# Designing a minibinder against a bacterial CheY-like receiver

This site on a bacterial CheY-like receiver poses a mixed chemical problem: exposed hydrophobic side chains lie among acids and arginines, so a binder must cover nonpolar surface while accommodating both kinds of charge. All structures and binding outcomes described here were computed, and none was measured.

Target sequence: MALSVMIVDDSMIMAQKLKVMLSELGHQVVRISKDGEEAIRDYALVKPDLVTMDITMPGMDGIDTVRAILASFPDARFIMVTSHGQEAMVVRAIDAGALGYVLKPVAKDRLSAMVTRALQHSAQPASHGPRTADVSARSSESESASPGPDVIDS

Starting 75-residue binder: PSPAILRMQRVLRRILIKAYKRGSRSLKKLLEIYDMLYDGEIEDVEEGRRRIREALAEEGAEEELEEAEEEEEQQ

Here is the predicted structure of the unmutated complex.
Amino acid sequence: MALSVMIVDDSMIMAQKLKVMLSELGHQVVRISKDGEEAIRDYALVKPDLVTMDITMPGMDGIDTVRAILASFPDARFIMVTSHGQEAMVVRAIDAGALGYVLKPVAKDRLSAMVTRALQHSAQPASHGPRTADVSARSSESESASPGPDVIDS
Amino acid sequence: PSPAILRMQRVLRRILIKAYKRGSRSLKKLLEIYDMLYDGEIEDVEEGRRRIREALAEEGAEEELEEAEEEEEQQ
């Protein structure tokens, strides 16, 4: 019902807007992280039900952050926050394991719909849920992409 | 969402990844459909399939829909 949410965004204004919207929807923002390295540490400590992730950040970008967290926490749930014109980055995020995205400016009812849909994917339930055909789990074609996830697991 | 819509979301995810890797010009349209399925604006699986097929047809890639459906069914 009420979800614990972590917001990852280097913009204080955007993070506060998201916090207000999520609170109005009945959810609790338990952490705001300002960059990818902070988000990785914070996720391990807080283990929120959902992460909203800004897709572009200085330094470590949001897609790299998604990959890093999922490598250790395969059940992590991400909704990307993005802008028009970033379609390729959105698809990269989905390939990395993000569940969906919302466009800026974020509308409350769009955020609500995405959060609700993310809960349906939390029913990772079926032993071979949504990731069985995930080529990234089986083929790390570029060796730069084999930094350490467990590709063996079934 | 119905189990059929959830399955179509997974199918479209596969299509999106393939389209991105081949440099498809249909990415924007495919992402719009993905958003509509995820957002609940498309609740009819046949409508979802039709829109996906139409977007792929613009590049002669209609076969990717059936391929992705088979891959999803075979898991």

The binder presented two helices. Helix 1 ran past target A88, V91, R92, I94 and D95, while helix 2 stretched from E87 across Y101 towards R110, M114 and R117. Mutations always refer to the binder.

## R14Y

Binder R14, in helix 1, had no persistent contact with the target. Replacing it with tyrosine left predicted binding essentially unchanged. Y14 also made no lasting contact, suggesting a position outside the interface, and the starting design remained the running best.

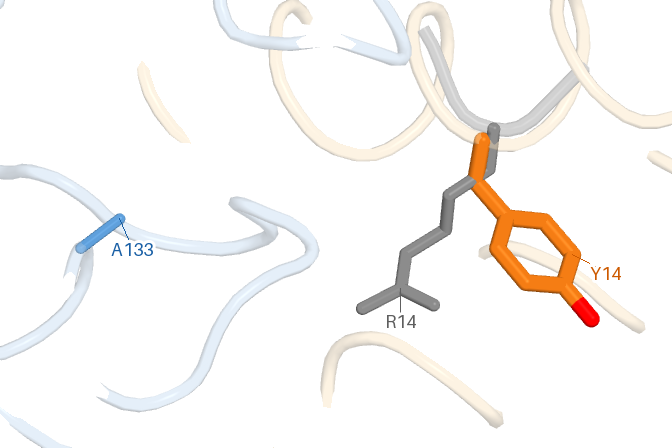
R14Y with target A133, showing the old side chain in gray, the new one in orange and the target in blue. In every panel, a dashed line is a polar contact in that particular model; the discussion ignores those that don't recur across predictions.

## K28N + Y38Q

In helix 2, K28 touched target E87, while Y38 lay against L99, G100, M114, R117 and H121 and hydrogen-bonded to the L99 backbone. The variant was predicted to bind far more weakly and could not be placed reliably on the target. Losing the aromatic ring may have been costly, but the two mutations were not separated.

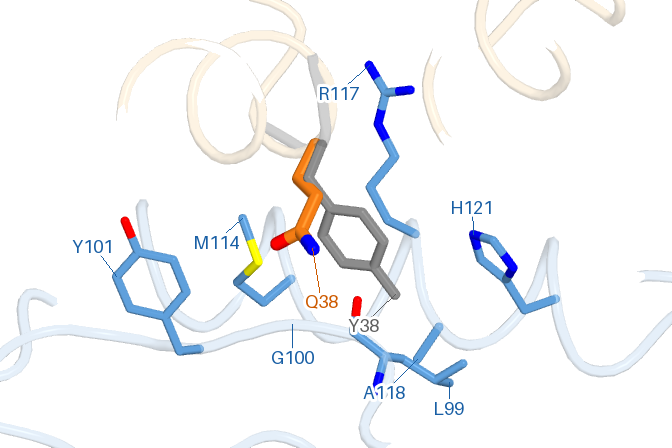
Y38Q laid onto the earlier pose, near target L99, M114, R117 and H121.

## R13K + D35E

Binder R13 contacted target I94 and hydrogen-bonded to its backbone; D35 touched Y101 and formed a salt bridge with R110. This variant was expected to be a stronger binder and became the running best. K13 still touched I94, without the hydrogen bond. E35 kept the salt bridge and added a hydrogen bond to Y101, perhaps through its longer reach, and binder L27 settled against E87, A88 and V91. Neither mutation could be credited alone.

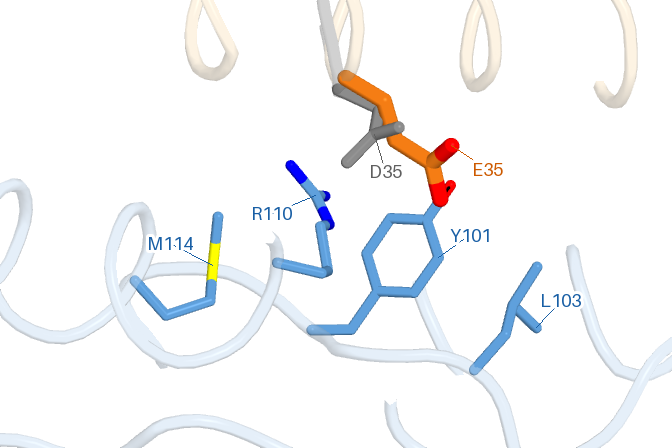
D35E with target Y101, R110 and M114.

## L27K

L27, in helix 2, now covered target E87, A88 and V91. With lysine there, the design was predicted to bind more weakly. K27 made no stable contact despite the nearby acid, and binder L31 lost touch with V90. This patch probably favored nonpolar cover over a flexible charge.

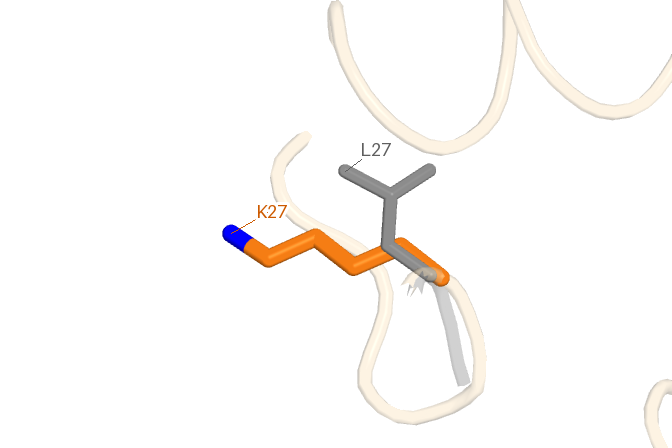
L27K with the old binder laid onto the new pose and no target residue close enough to draw.

## Y20H

Binder Y20, in helix 1, rested against target A88, V91 and R92. Histidine made no appreciable difference to predicted binding and was not retained. The pose shifted, but H20 touched the same residues, so the smaller ring appeared to be an adequate substitute.

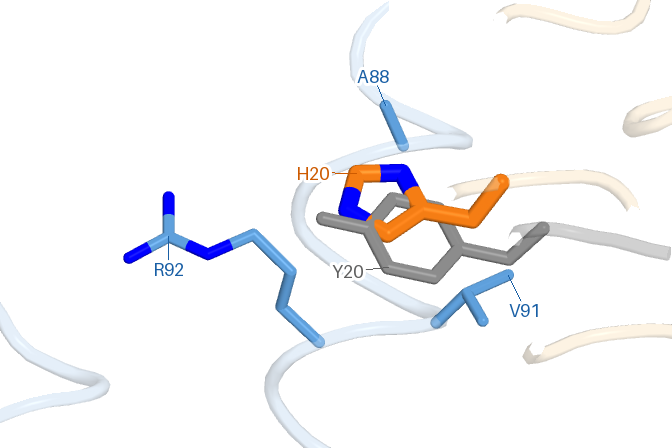
Y20H with target A88, V91 and R92.

## L31T + Y38E

Binder L31 sat against target E87, V90, V91 and Y101, and Y38 in the running best touched R117. The double mutant was expected to be a much weaker binder. No dependable pose emerged, plausibly because two large, substantially nonpolar side chains were removed together.

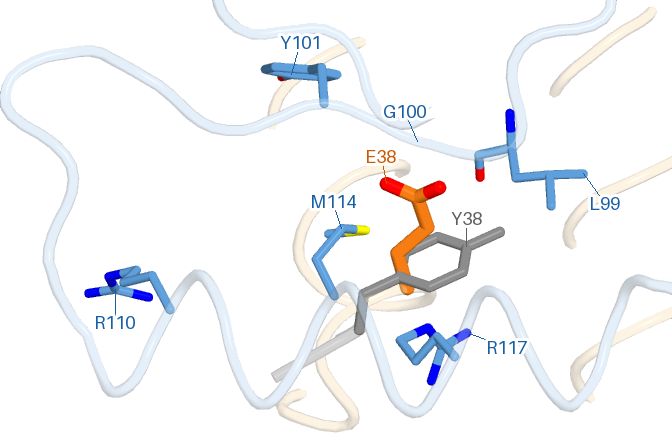
Y38E with target L99, Y101, M114 and R117.

## L27S + Y38H

These mutations replaced binder L27, over target E87, A88 and V91, and Y38, beside R117. Weaker binding was predicted. H38 still reached R117, but S27 made no lasting contact and L31 lost V91. Uncovering the V91 patch was a likely cause, although histidine may have contributed.

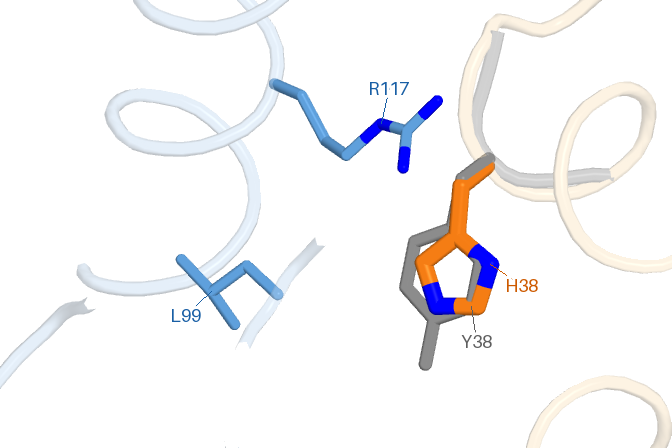
Y38H near target L99 and R117, with the old binder laid onto the new pose.

## L31F

Phenylalanine replaced the leucine that met target E87, V90, V91 and Y101. The variant was predicted to bind far more weakly. F31 kept the same partners, but binder L27 lost E87 and V91, and K28 lost E87. The bulkier ring probably held this end of helix 2 away from the target.

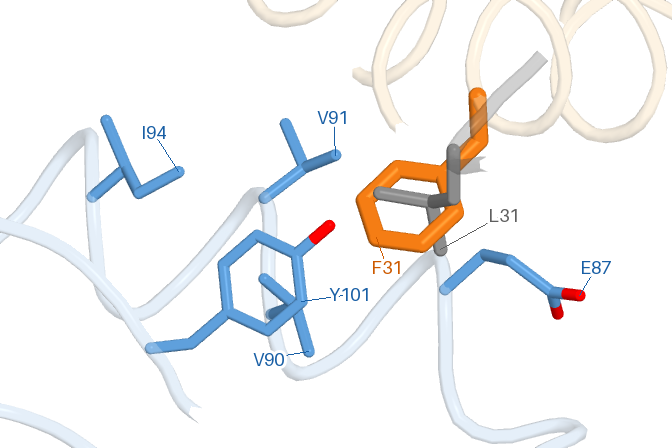
L31F with target E87, V90, V91 and Y101.

## Y20E

The tyrosine against target A88, V91 and R92 was next changed to glutamate. This variant was expected to be a much stronger binder and became the running best. In a shifted pose, E20 kept those contacts and formed a salt bridge with R92. The charge pairing may have helped, as may the repositioning allowed by removing the ring.

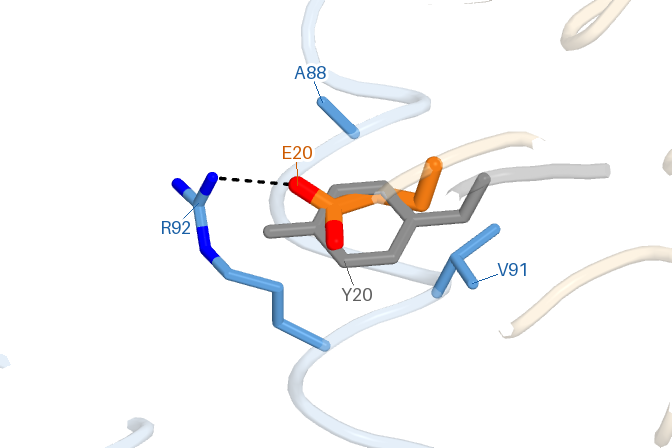
Y20E with target A88, V91 and R92.

## L27P + Y38H

Binder L27 still covered target E87, A88 and V91, and Y38 still touched R117. The variant carrying proline and histidine was predicted to bind more weakly. The pose moved; P27 retained E87 and V91 but lost A88, while H38 kept R117. Proline offers less reach and can distort a helix, but its effect was not isolated.

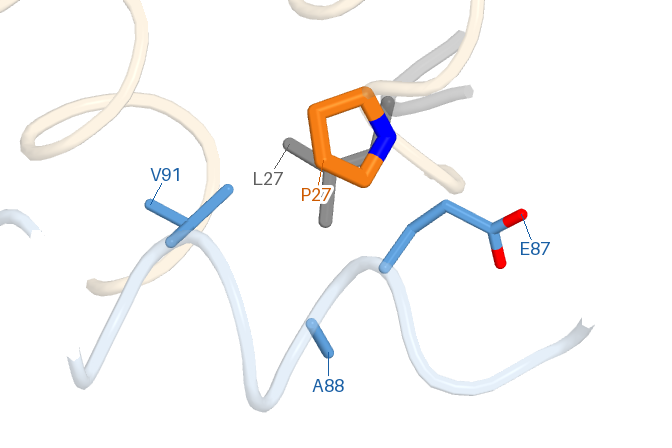
L27P with target E87, A88 and V91.

## S26N

Binder S26, in helix 2, had no regular partner on the target. Predicted binding was about the same with asparagine, and the running best stood. Although the pose shifted, N26 likewise stayed clear of the target, which probably explained the tolerance.

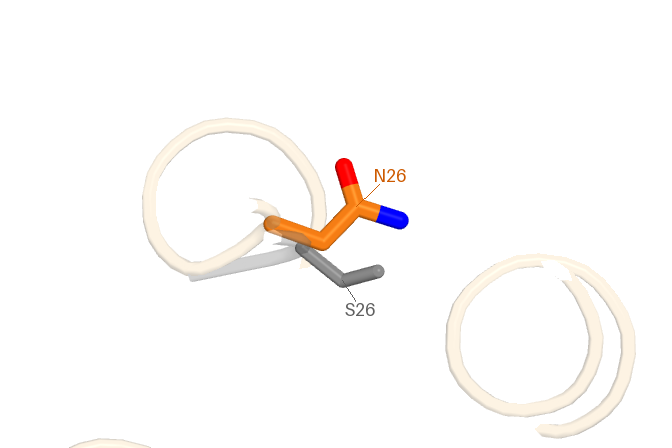
S26N with the old binder laid onto the new pose and no target residue within drawing range.

## E35N

Binder E35 touched target Y101 and formed salt bridges with R110 and R117. The asparagine variant was predicted to bind far more tightly and became the running best. N35 hydrogen-bonded to the Y101 backbone and lay against Y101 and M114. As the pose shifted, binder P1 reached Q120, Q9 hydrogen-bonded to H121, and K13 to the I94 backbone. A short, neutral amide apparently allowed a better overall fit, outweighing the lost salt bridges.

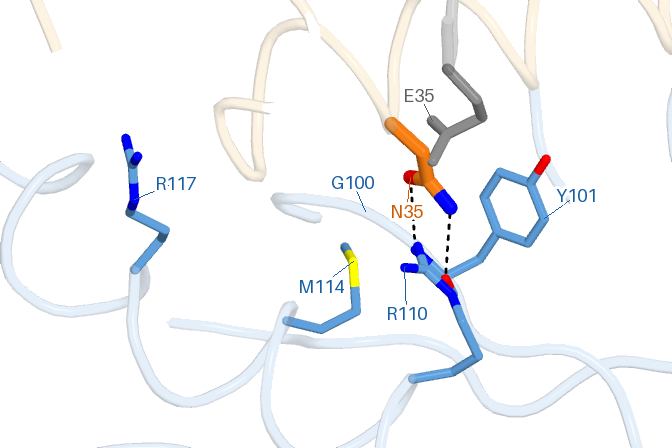
E35N with target Y101, R110, M114 and R117.

## E20Q + L31Y

Binder E20 paired with target R92 and touched A88 and V91, while L31 met E87, V90, V91 and Y101. Mutating both gave a design expected to be a far weaker binder. Q20 kept its neighbors without the salt bridge, Y31 lost E87 and V91, and the shifted pose lacked the newly gained P1, Q9 and K13 interactions. Given L31F, the ring at position 31 was the likelier cause.

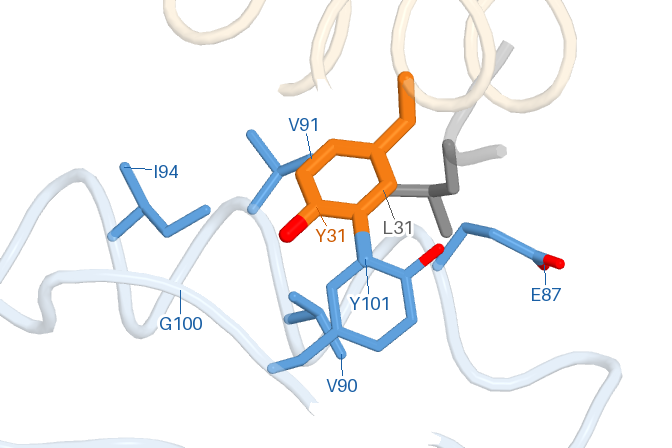
L31Y with target E87, V90, V91 and Y101.

## Y34L

Binder Y34, in helix 2, leaned against target I94. Leucine in its place was predicted to bind more weakly. L34 only grazed I94, the pose moved, and the same P1, Q9 and K13 interactions disappeared. Leucine was probably too short to fill the tyrosine's space.

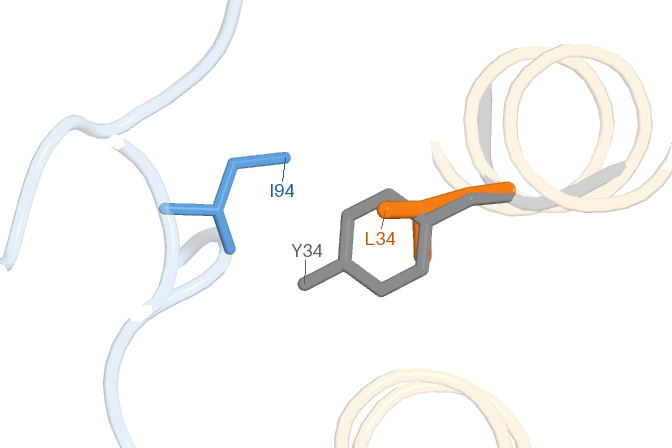
Y34L near target I94, with the old binder laid onto the new pose.

## Y34V

The same tyrosine against target I94 was changed to valine. Much weaker binding was predicted. V34 made no sustained contact, and binder K13 lost its backbone hydrogen bond to I94 and its contact with D95. New hydrogen bonds from N35 and Y38 evidently did not compensate, and the trend suggested that position 34 needed size.

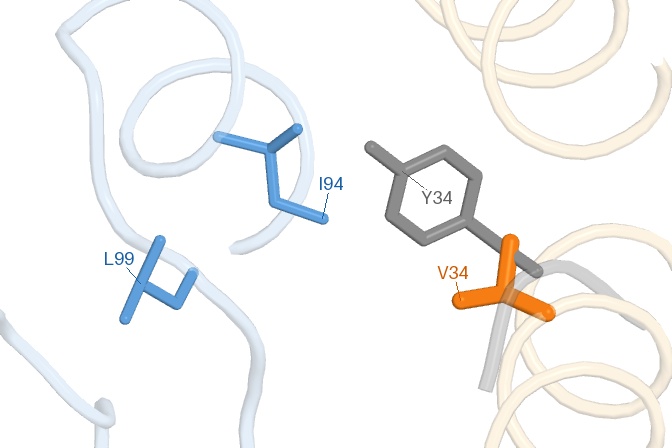
Y34V with target I94 and L99.

## I17R + E32A

Binder I17, in helix 1, touched target D95, and E32, in helix 2, only brushed Y101. This variant was expected to be a weaker binder. R17 formed a salt bridge with D95 and the A32 backbone hydrogen-bonded to Y101, but K13 lost D95 and its hydrogen bond to I94. R17 may have displaced K13, though neither mutation was tested alone.

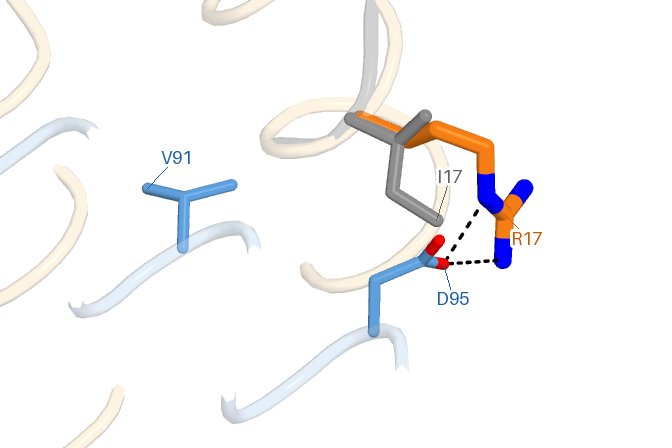
I17R with target V91 and D95.

## E20S

Serine replaced the glutamate that touched target A88 and V91 and paired with R92. Predicted binding was roughly unchanged, and E20 was retained. S20 touched only V91, so the salt bridge was dispensable in this background. The earlier gain from Y20E may therefore have owed more to removing a ring than to adding a charge.

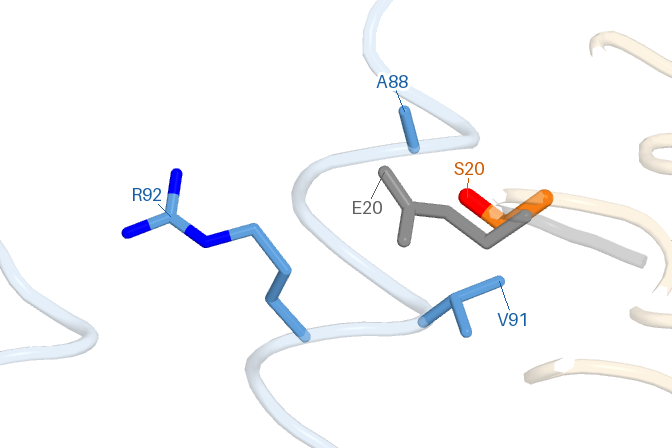
E20S with target A88, V91 and R92.

## D39Q

Binder D39, in helix 2, formed a salt bridge with target R110 and touched A113. The glutamine variant was predicted to bind about as tightly and was not carried forward. Q39 lay against A113 and M114, and its backbone hydrogen-bonded to R117, perhaps offsetting the lost charge pair.

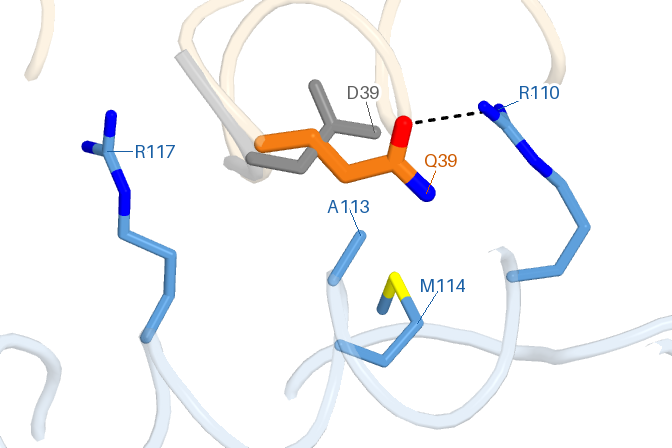
D39Q with target R110, A113, M114 and R117.

## Y34L + Y38V

Binder Y34 contacted target I94, while Y38 now lay among L99, M114, R117 and H121 and hydrogen-bonded to the M114 and A118 backbones. The variant was expected to be a much weaker binder. L34 scarcely reached I94, and V38 touched A113, M114 and R117 but lost L99, H121 and the hydrogen bonds. The decline exceeded that of Y34L alone, suggesting that Y38 mattered in its own right.

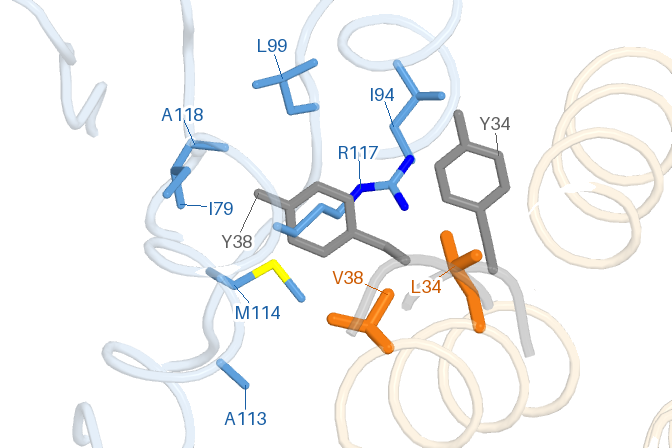
Y34L + Y38V with target I94, L99, M114 and R117.

## The final design and what the target favors

The best design carried R13K, Y20E and D35N, the last reached by way of glutamate. It was predicted to bind far more tightly than the starting design, with a confidently modelled interface.

Final sequence: PSPAILRMQRVLKRILIKAEKRGSRSLKKLLEIYNMLYDGEIEDVEEGRRRIREALAEEGAEEELEEAEEEEEQQ

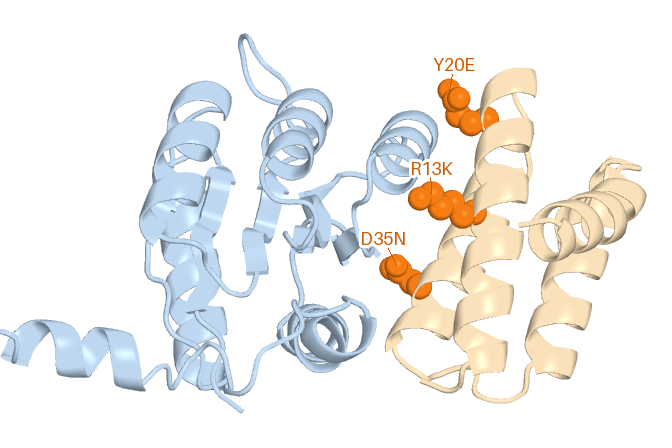
The final complex, with the target in pale blue, the binder in pale orange and side chains that differ from the start as orange spheres.

The predictions favored a closely fitted nonpolar core: leucines at binder positions 27 and 31 over the target's V91 patch, a large tyrosine at 34 against I94, and another at 38 among L99, M114, R117 and H121. At 35 they favored a short neutral amide that could hydrogen-bond to the Y101 backbone. Near R92, position 20 did best without a ring, accepting glutamate or serine. Better designs also tended to keep the hydrogen bond from K13 to the I94 backbone, whereas positions 14 and 26 tolerated the changes tried.

The predictions argued against aromatic rings at 31, lysine at 27, and smaller side chains at 34 or 38. Salt bridges were an unreliable guide, since those at 20 and 39 were dispensable and position 35 improved without any. Charge pairs appeared worth pursuing only where they preserved the fit of the two helices.